Interviewer: The target is a cytoplasmic protein from Paenibacillus: MDADDAPSAFKQTKFASSYEARLHQTPSPNNKTVGFEGQRGETKCILKPPPDPELKKILDEAGINGINYKIGVPDFSPVAKAELEIDHMVGGVGSNGTKARTANFKQADIKFAEQLNNSPELASQFGLTPGKIKAGDIADVREELKLTWHELNDGKTIQLVPSEINSKFGHLGGVGEINAGAFEPGGFADN

The starting design is a 65-residue minibinder: SILLDILKTSKSVLDFLRRIKKTYLKYKDKYGQDFINDVIQFFKDLGVVGIENQDELDDYLEEFN

Structure prediction before any mutation:
Amino acid sequence: MDADDAPSAFKQTKFASSYEARLHQTPSPNNKTVGFEGQRGETKCILKPPPDPELKKILDEAGINGINYKIGVPDFSPVAKAELEIDHMVGGVGSNGTKARTANFKQADIKFAEQLNNSPELASQFGLTPGKIKAGDIADVREELKLTWHELNDGKTIQLVPSEINSKFGHLGGVGEINAGAFEPGGFADN
Amino acid sequence: SILLDILKTSKSVLDFLRRIKKTYLKYKDKYGQDFINDVIQFFKDLGVVGIENQDELDDYLEEFN
Repeated sequence: MDADDAPSAFKQTKFASSYEARLHQTPSPNNKTVGFEGQRGETKCILKPPPDPELKKILDEAGINGINYKIGVPDFSPVAKAELEIDHMVGGVGSNGTKARTANFKQADIKFAEQLNNSPELASQFGLTPGKIKAGDIADVREELKLTWHELNDGKTIQLVPSEINSKFGHLGGVGEINAGAFEPGGFADN
Repeated sequence: SILLDILKTSKSVLDFLRRIKKTYLKYKDKYGQDFINDVIQFFKDLGVVGIENQDELDDYLEEFN
């Protein structure tokens, strides 16, 4: 795929993580819900029969039948409801990736609230009225609509995607990329 | 913890995953759901997405022999 035409996730060509690290975090051949049409981590990942009804609904509504992977990372762009950059994406070095994700989510919620306050059409898509939208309103909408922020491996881009898609199409994302030093010389796993 | 010790002493990603699988299989029945949840949370803390329950953890680890 030409880099100029590539989705955000596929434009990245340098990774702190090794290919093996990313590959082993993609859905395994034994995954009961999803599987690759061809080479693991390099092809479209589709629903295994019988298809999970919620995943099928999400994919059908987006006009696709699976999620494309390349170099061990997924492209969720076809199902993304928003995309933005955060200034200080963090990893959970030596402690807790969940806390890192929560911190990244707060940054994203703040920026998205600002975006929606300046975009009545976009705000209406989320059932919100511009003017006084706050980060907490975004967090509430995420819970109500079953959406989660997906950190891309570039350490700055974050996409709002259906929670079931994010969780069932396994991957090493931006937090894991930042933490990739854990397995390399000088990382906390190397001690 | 034993999981963190494995991480600190592993030579590669594959070595780490094989050792985690071995430890998981050795102790999951003895210590039950609390230990299984600890392994799931450990992977979440590393930034792995897609392991939310025992079935998914079992599927994930199956290939690392």

Where do they meet?

Designer: The four-helix binder covers target helices bearing His24, Gln25, Thr98, Lys168 and Phe183, and loops bearing Asn30, Lys32, Arg40 and His171. All structures and outcomes here are predictions, with no affinity measurements behind them.

Interviewer: Take Phe16Leu + Glu62Asp + Glu63Arg. Binder Phe16, in helix 2, has no steady contact; in helix 4, Glu62 lies against target Asn30 and Glu63 pairs with target Arg40. What's the predicted effect on binding?

Designer: Negative, and no reliable pose emerges. Arg63 would turn a salt bridge into repulsion, though the other changes may contribute.

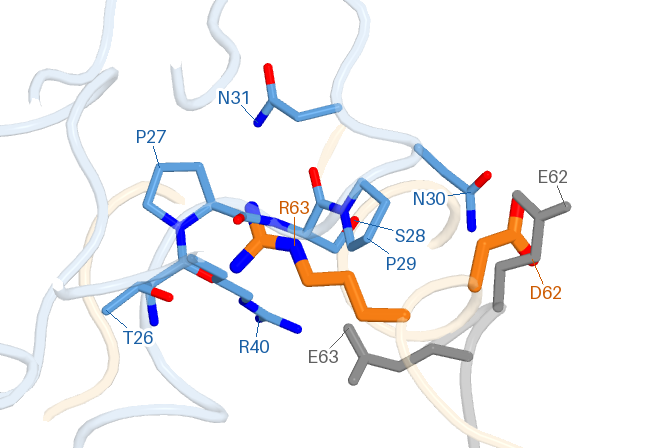
Glu63Arg and Glu62Asp overlaid on the earlier pose near target Asn30 and Arg40, with old side chains gray, new ones orange and target residues blue. Here and below, any dashes link polar atoms that lie close in one sampled model; some don't hold up in repeat predictions, and the text doesn't count them.

Interviewer: In Leu4Tyr + Leu46Met + Glu62Lys, helix 1's Leu4 has no steady contact, helix 3's Leu46 grazes target Asn179 and Phe188, and Glu62 meets Asn30. Stronger or weaker candidate?

Designer: Much stronger, by prediction, so this becomes the working design. Tyr4 packs on target Gly94 and hydrogen-bonds to Ser95's backbone. Met46 rests on Phe188 while its backbone bonds to Asn179, and Lys62 keeps Asn30. Tyrosine's reach and methionine's flexibility may improve the fit, but neither is isolated.

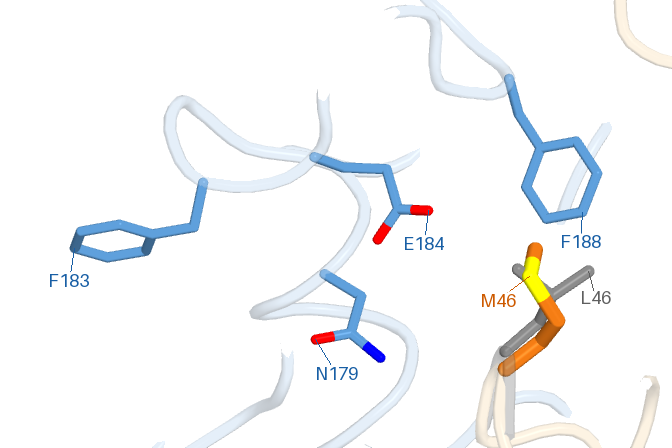
Leu46Met beside target Asn179, Phe183 and Phe188.

Interviewer: Thr9Ser + Val48Ser changes a helix 1 residue without steady contact and a loop valine against target Gln25. Would you expect it to destabilise the complex?

Designer: Yes, severely; the binder cannot be placed with confidence. Losing valine's packing or threonine's methyl could matter, but the cause is unclear.

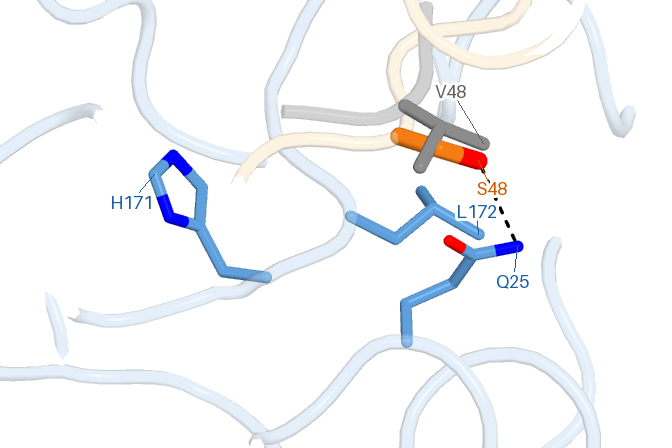
Val48Ser near target Gln25 and His171.

Interviewer: Consider Met46Gln + Gly47Trp + Glu56Asn. Met46 meets Asn179 and Phe188, loop Gly47 skims the target around His171 and Gly176, and helix 4's Glu56 pairs with target Lys168. The expected affinity change?

Designer: A large decrease, without a credible pose. Tryptophan probably crowds the space glycine fits, glutamine is more polar than methionine, and asparagine cannot form the salt bridge.

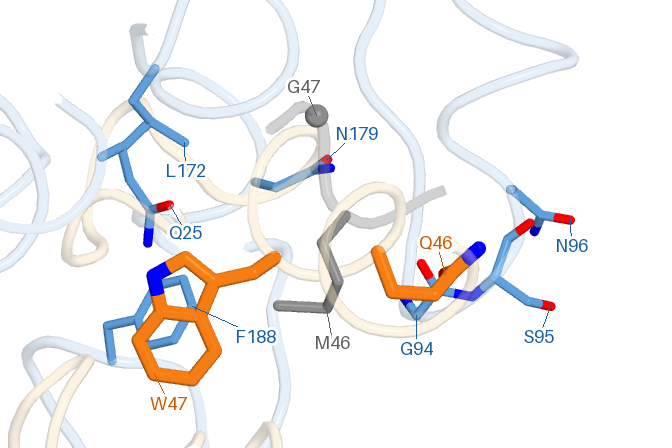
Met46Gln and Gly47Trp overlaid on the earlier pose near target Leu172, Asn179 and Phe188.

Interviewer: Thr9Ser + Val48Ser + Asp55Glu adds a helix 4 change to that earlier pair. Only Val48 has a steady partner, Gln25. How is predicted binding affected?

Designer: Negatively. Ser48 bonds to the backbones of target Asn166 and His171, and Ser9 brushes Asn191, but binder Tyr4 loses its Gly94 packing and binder Asp45 loses Ser95 and its Thr98 bond. Those losses may outweigh the gains. Glu55 has no steady partner, so contacts don't explain why it softens the setback.

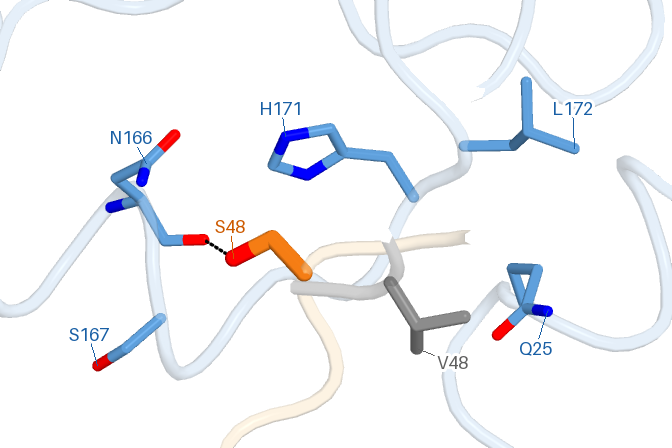
Val48Ser with target Gln25, Asn166 and His171.

Interviewer: With Leu7Phe + Leu17Ile + Met46Leu, helix 1's Leu7 starts out grazing target Gly186, helix 2's Leu17 sits on target His24, and Met46 meets Asn179 and Phe188. A stronger or weaker binder?

Designer: Far weaker in the prediction, with no dependable pose. All three stay hydrophobic, which suggests that shape matters too.

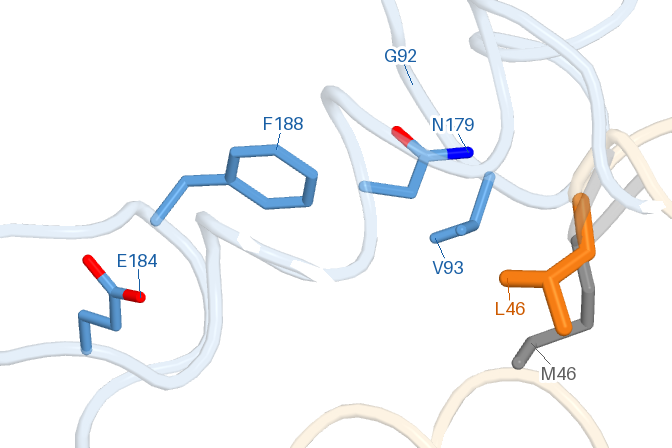
Met46Leu near target Asn179 and Phe188.

Interviewer: Now Leu7Glu + Asp59Leu + Lys62Arg. Leu7 grazes Gly186, helix 4's Asp59 touches Asn30 and pairs with target Lys32, and Lys62 touches Asn30. Is the modelled complex destabilised?

Designer: Yes, greatly, although binder Glu63 gains a bond to His24. Leu59 keeps the packing without the salt bridge, Arg62 hardly reaches Asn30, and Glu7 brushes Phe188. The lost charge pair and an acid beside an aromatic ring are plausible costs.

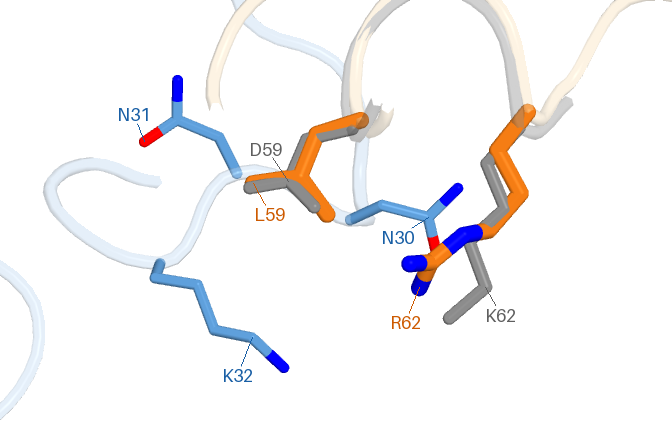
Asp59Leu and Lys62Arg beside target Asn30 and Lys32.

Interviewer: For Val13Ala + Glu52Ala, helix 2's Val13 rests on target Glu20 and Ala21, and loop Glu52 skims target Ser167. What should happen to affinity?

Designer: A steep predicted decrease. Ala13 keeps Ala21 and meets Phe188 but loses Glu20, while Ala52 has no steady contact. Alanine may underfill valine's place, though removing the acid could also count.

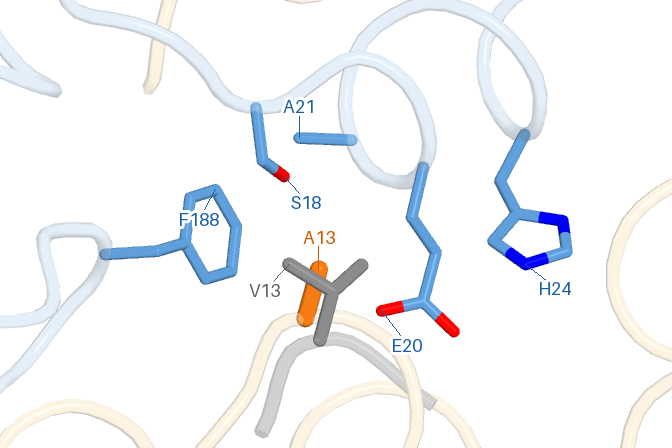
Val13Ala among target Glu20, Ala21 and Phe188.

Interviewer: Glu52Leu + Lys62Arg alters that light Ser167 contact and the packing on Asn30. The computed effect on binding?

Designer: Strongly negative, and the pose is uncertain. Each position has now featured in two large setbacks, but such modest contacts don't explain it.

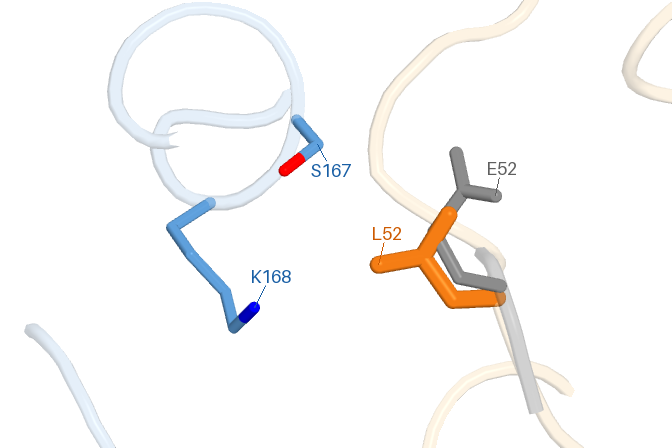
Glu52Leu near target Ser167 and Lys168.

Interviewer: Next is Gln41His + Val49Ala. Helix 3's Gln41 hydrogen-bonds to target Thr98; loop Val49 packs on Asn166 and His171, bonding backbone to backbone with the latter. Stronger or weaker?

Designer: Predicted to be much weaker, with no trustworthy placement. Histidine may miss Thr98, and alanine may offer too little bulk to seat the loop.

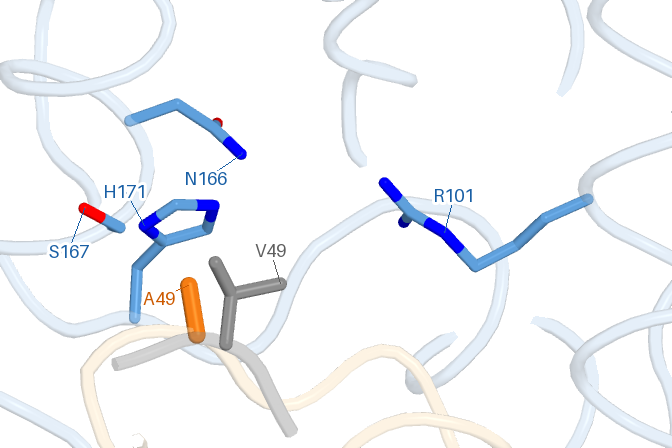
Val49Ala near target Asn166 and His171.

Interviewer: In Ile36Val + Val48Ser, helix 3's Ile36 has no steady target contact and Val48 leans on Gln25. Would you expect destabilisation?

Designer: No, the complex is predicted to be more stable, and this becomes the working design. Ser48 hydrogen-bonds to Gln25, and binder Leu7 gains target Ala189, while binder Tyr60 loses its Gln25 packing. Val36 stays off the interface. A hydroxyl suits glutamine's amide, but Ser48 fared poorly alongside Ser9, so any benefit apparently depends on context.

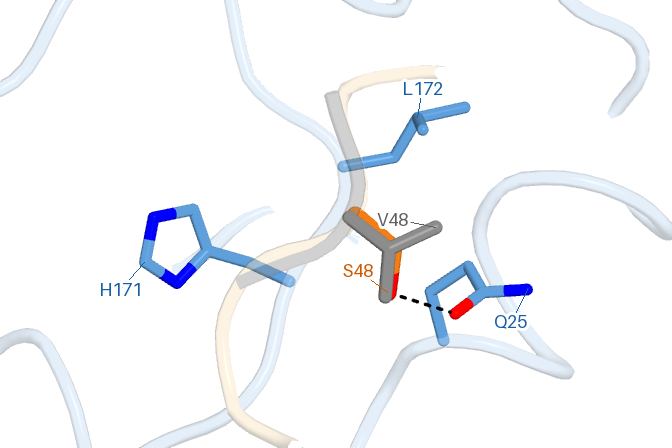
Val48Ser beside target Gln25, His171 and Leu172.

Interviewer: Take Leu14Gln + Tyr60Ser. Helix 2's Leu14 brushes His24, and helix 4's Tyr60 bonds to Gln25 and His24's backbone. Which way is affinity expected to move?

Designer: Down. Gln14 only skims Glu20 and His24, and Ser60 skims target Ser28, probably too short for tyrosine's bonds. Binder Asp59 gains backbone bonds, but Leu7 loses Phe183 and Ala189.

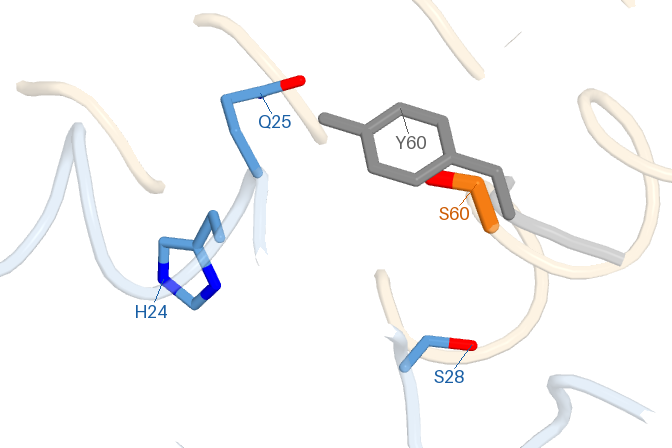
Tyr60Ser near target His24, Gln25 and Ser28.

Interviewer: In Lys8Asp + Ser48Gly, helix 1's Lys8 lies on target Ala189 and Asn191, bonding to the latter's backbone, and Ser48 bonds to Gln25. What's the predicted effect?

Designer: Negative. Asp8 has no steady contact, and Leu7 loses Ala189. Gly48 gives up Gln25, though the backbones of binder residues 44, 47 and 48 bond to target Arg101. That apparently cannot repay the lost side-chain contacts.

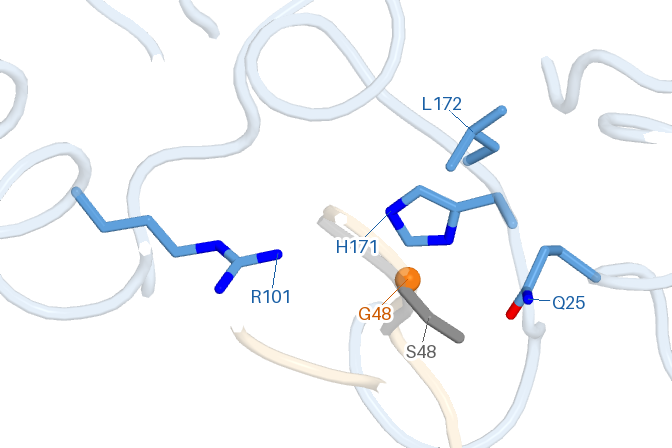
Ser48Gly near target Gln25 and Arg101.

Interviewer: For Met46Leu + Lys62Ala, Met46's backbone bonds to Asn179, and Lys62 packs on Asn30 near the like-charged Lys32. Is the candidate stronger or weaker?

Designer: Far weaker, the prediction says. Leu46 packs on Phe188 without the Asn179 bond, and Ala62 scarcely reaches Asn30. Those losses may outweigh the relief from repulsion and the contacts that Tyr60 and Glu63 gain.

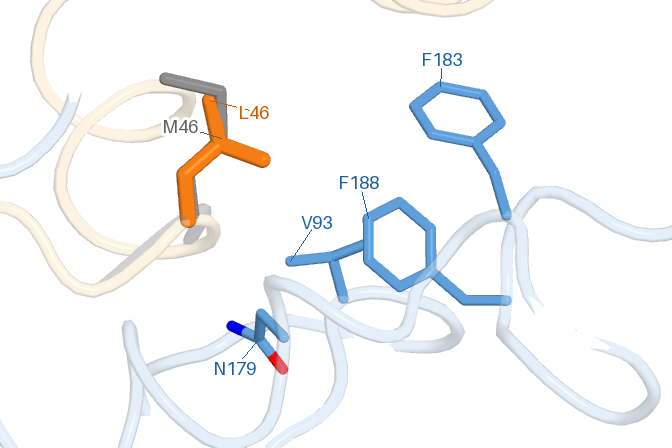
Met46Leu with target Asn179 and Phe188.

Interviewer: Consider Val13Phe + Leu14Gln + Glu63Gln. Val13 rests on Glu20 and Ala21, Leu14 brushes His24, and Glu63 pairs with Arg40. Is the predicted complex less stable?

Designer: Yes, by a wide margin. Phe13 meets Phe183 instead, Gln14 has no steady contact, and Gln63 touches His24 but only hydrogen-bonds to Arg40. Despite gains elsewhere, binder Leu17 loses His24 and Gln41 loses Thr98, suggesting the bulky ring shifts the fit.

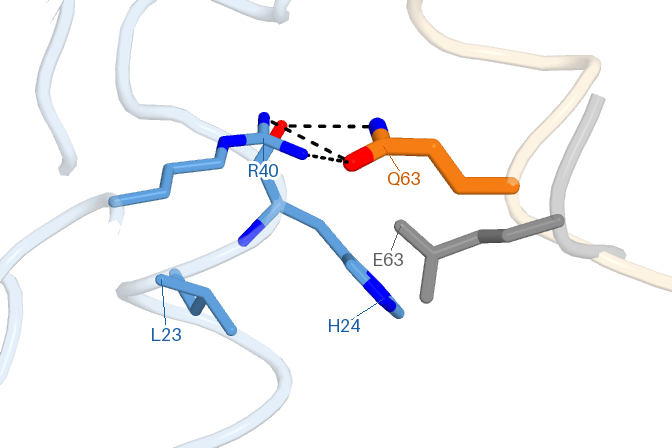
Glu63Gln near target His24 and Arg40, with the old binder overlaid on the new pose.

Interviewer: Which design comes out best?

Designer: The one carrying Leu4Tyr + Ile36Val + Leu46Met + Val48Ser + Glu62Lys, predicted to bind far better than the start, with a confidently modelled interface: SILYDILKTSKSVLDFLRRIKKTYLKYKDKYGQDFVNDVIQFFKDMGSVGIENQDELDDYLKEFN

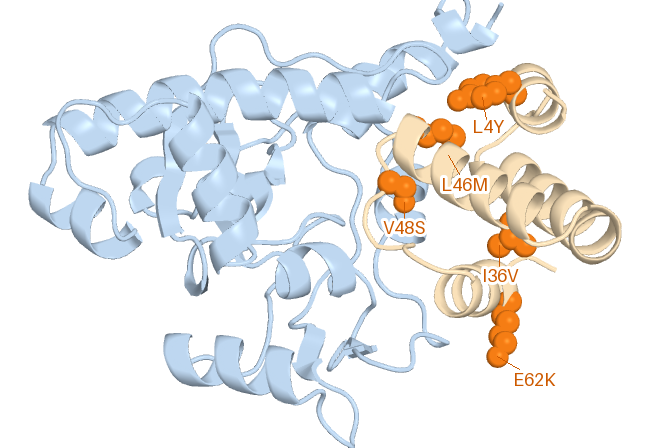
The final complex, target pale blue and binder pale orange, with side chains that differ from the start as orange spheres.

Interviewer: What does this target want from a binder?

Designer: The changes came in groups, so individual preferences are inferences. The predictions favor acids at binder positions 56, 59 and 63, facing target Lys168, Lys32 and Arg40. They favor medium hydrophobic side chains for packing: Leu7 on Phe183, Val13 on Ala21, Leu17 on His24 and Val49 on His171, plus flexible methionine at 46.

Binder Tyr4, Lys8, Gln41, Asp45 and Tyr60 supply hydrogen bonds, Lys62 reaches target Asn30, and Ser48 suits target Gln25 in some contexts. The predictions argue against removing those acids, adding bulk at Gly47, resizing Val13, or shortening Lys8, Val49, Tyr60 or Lys62.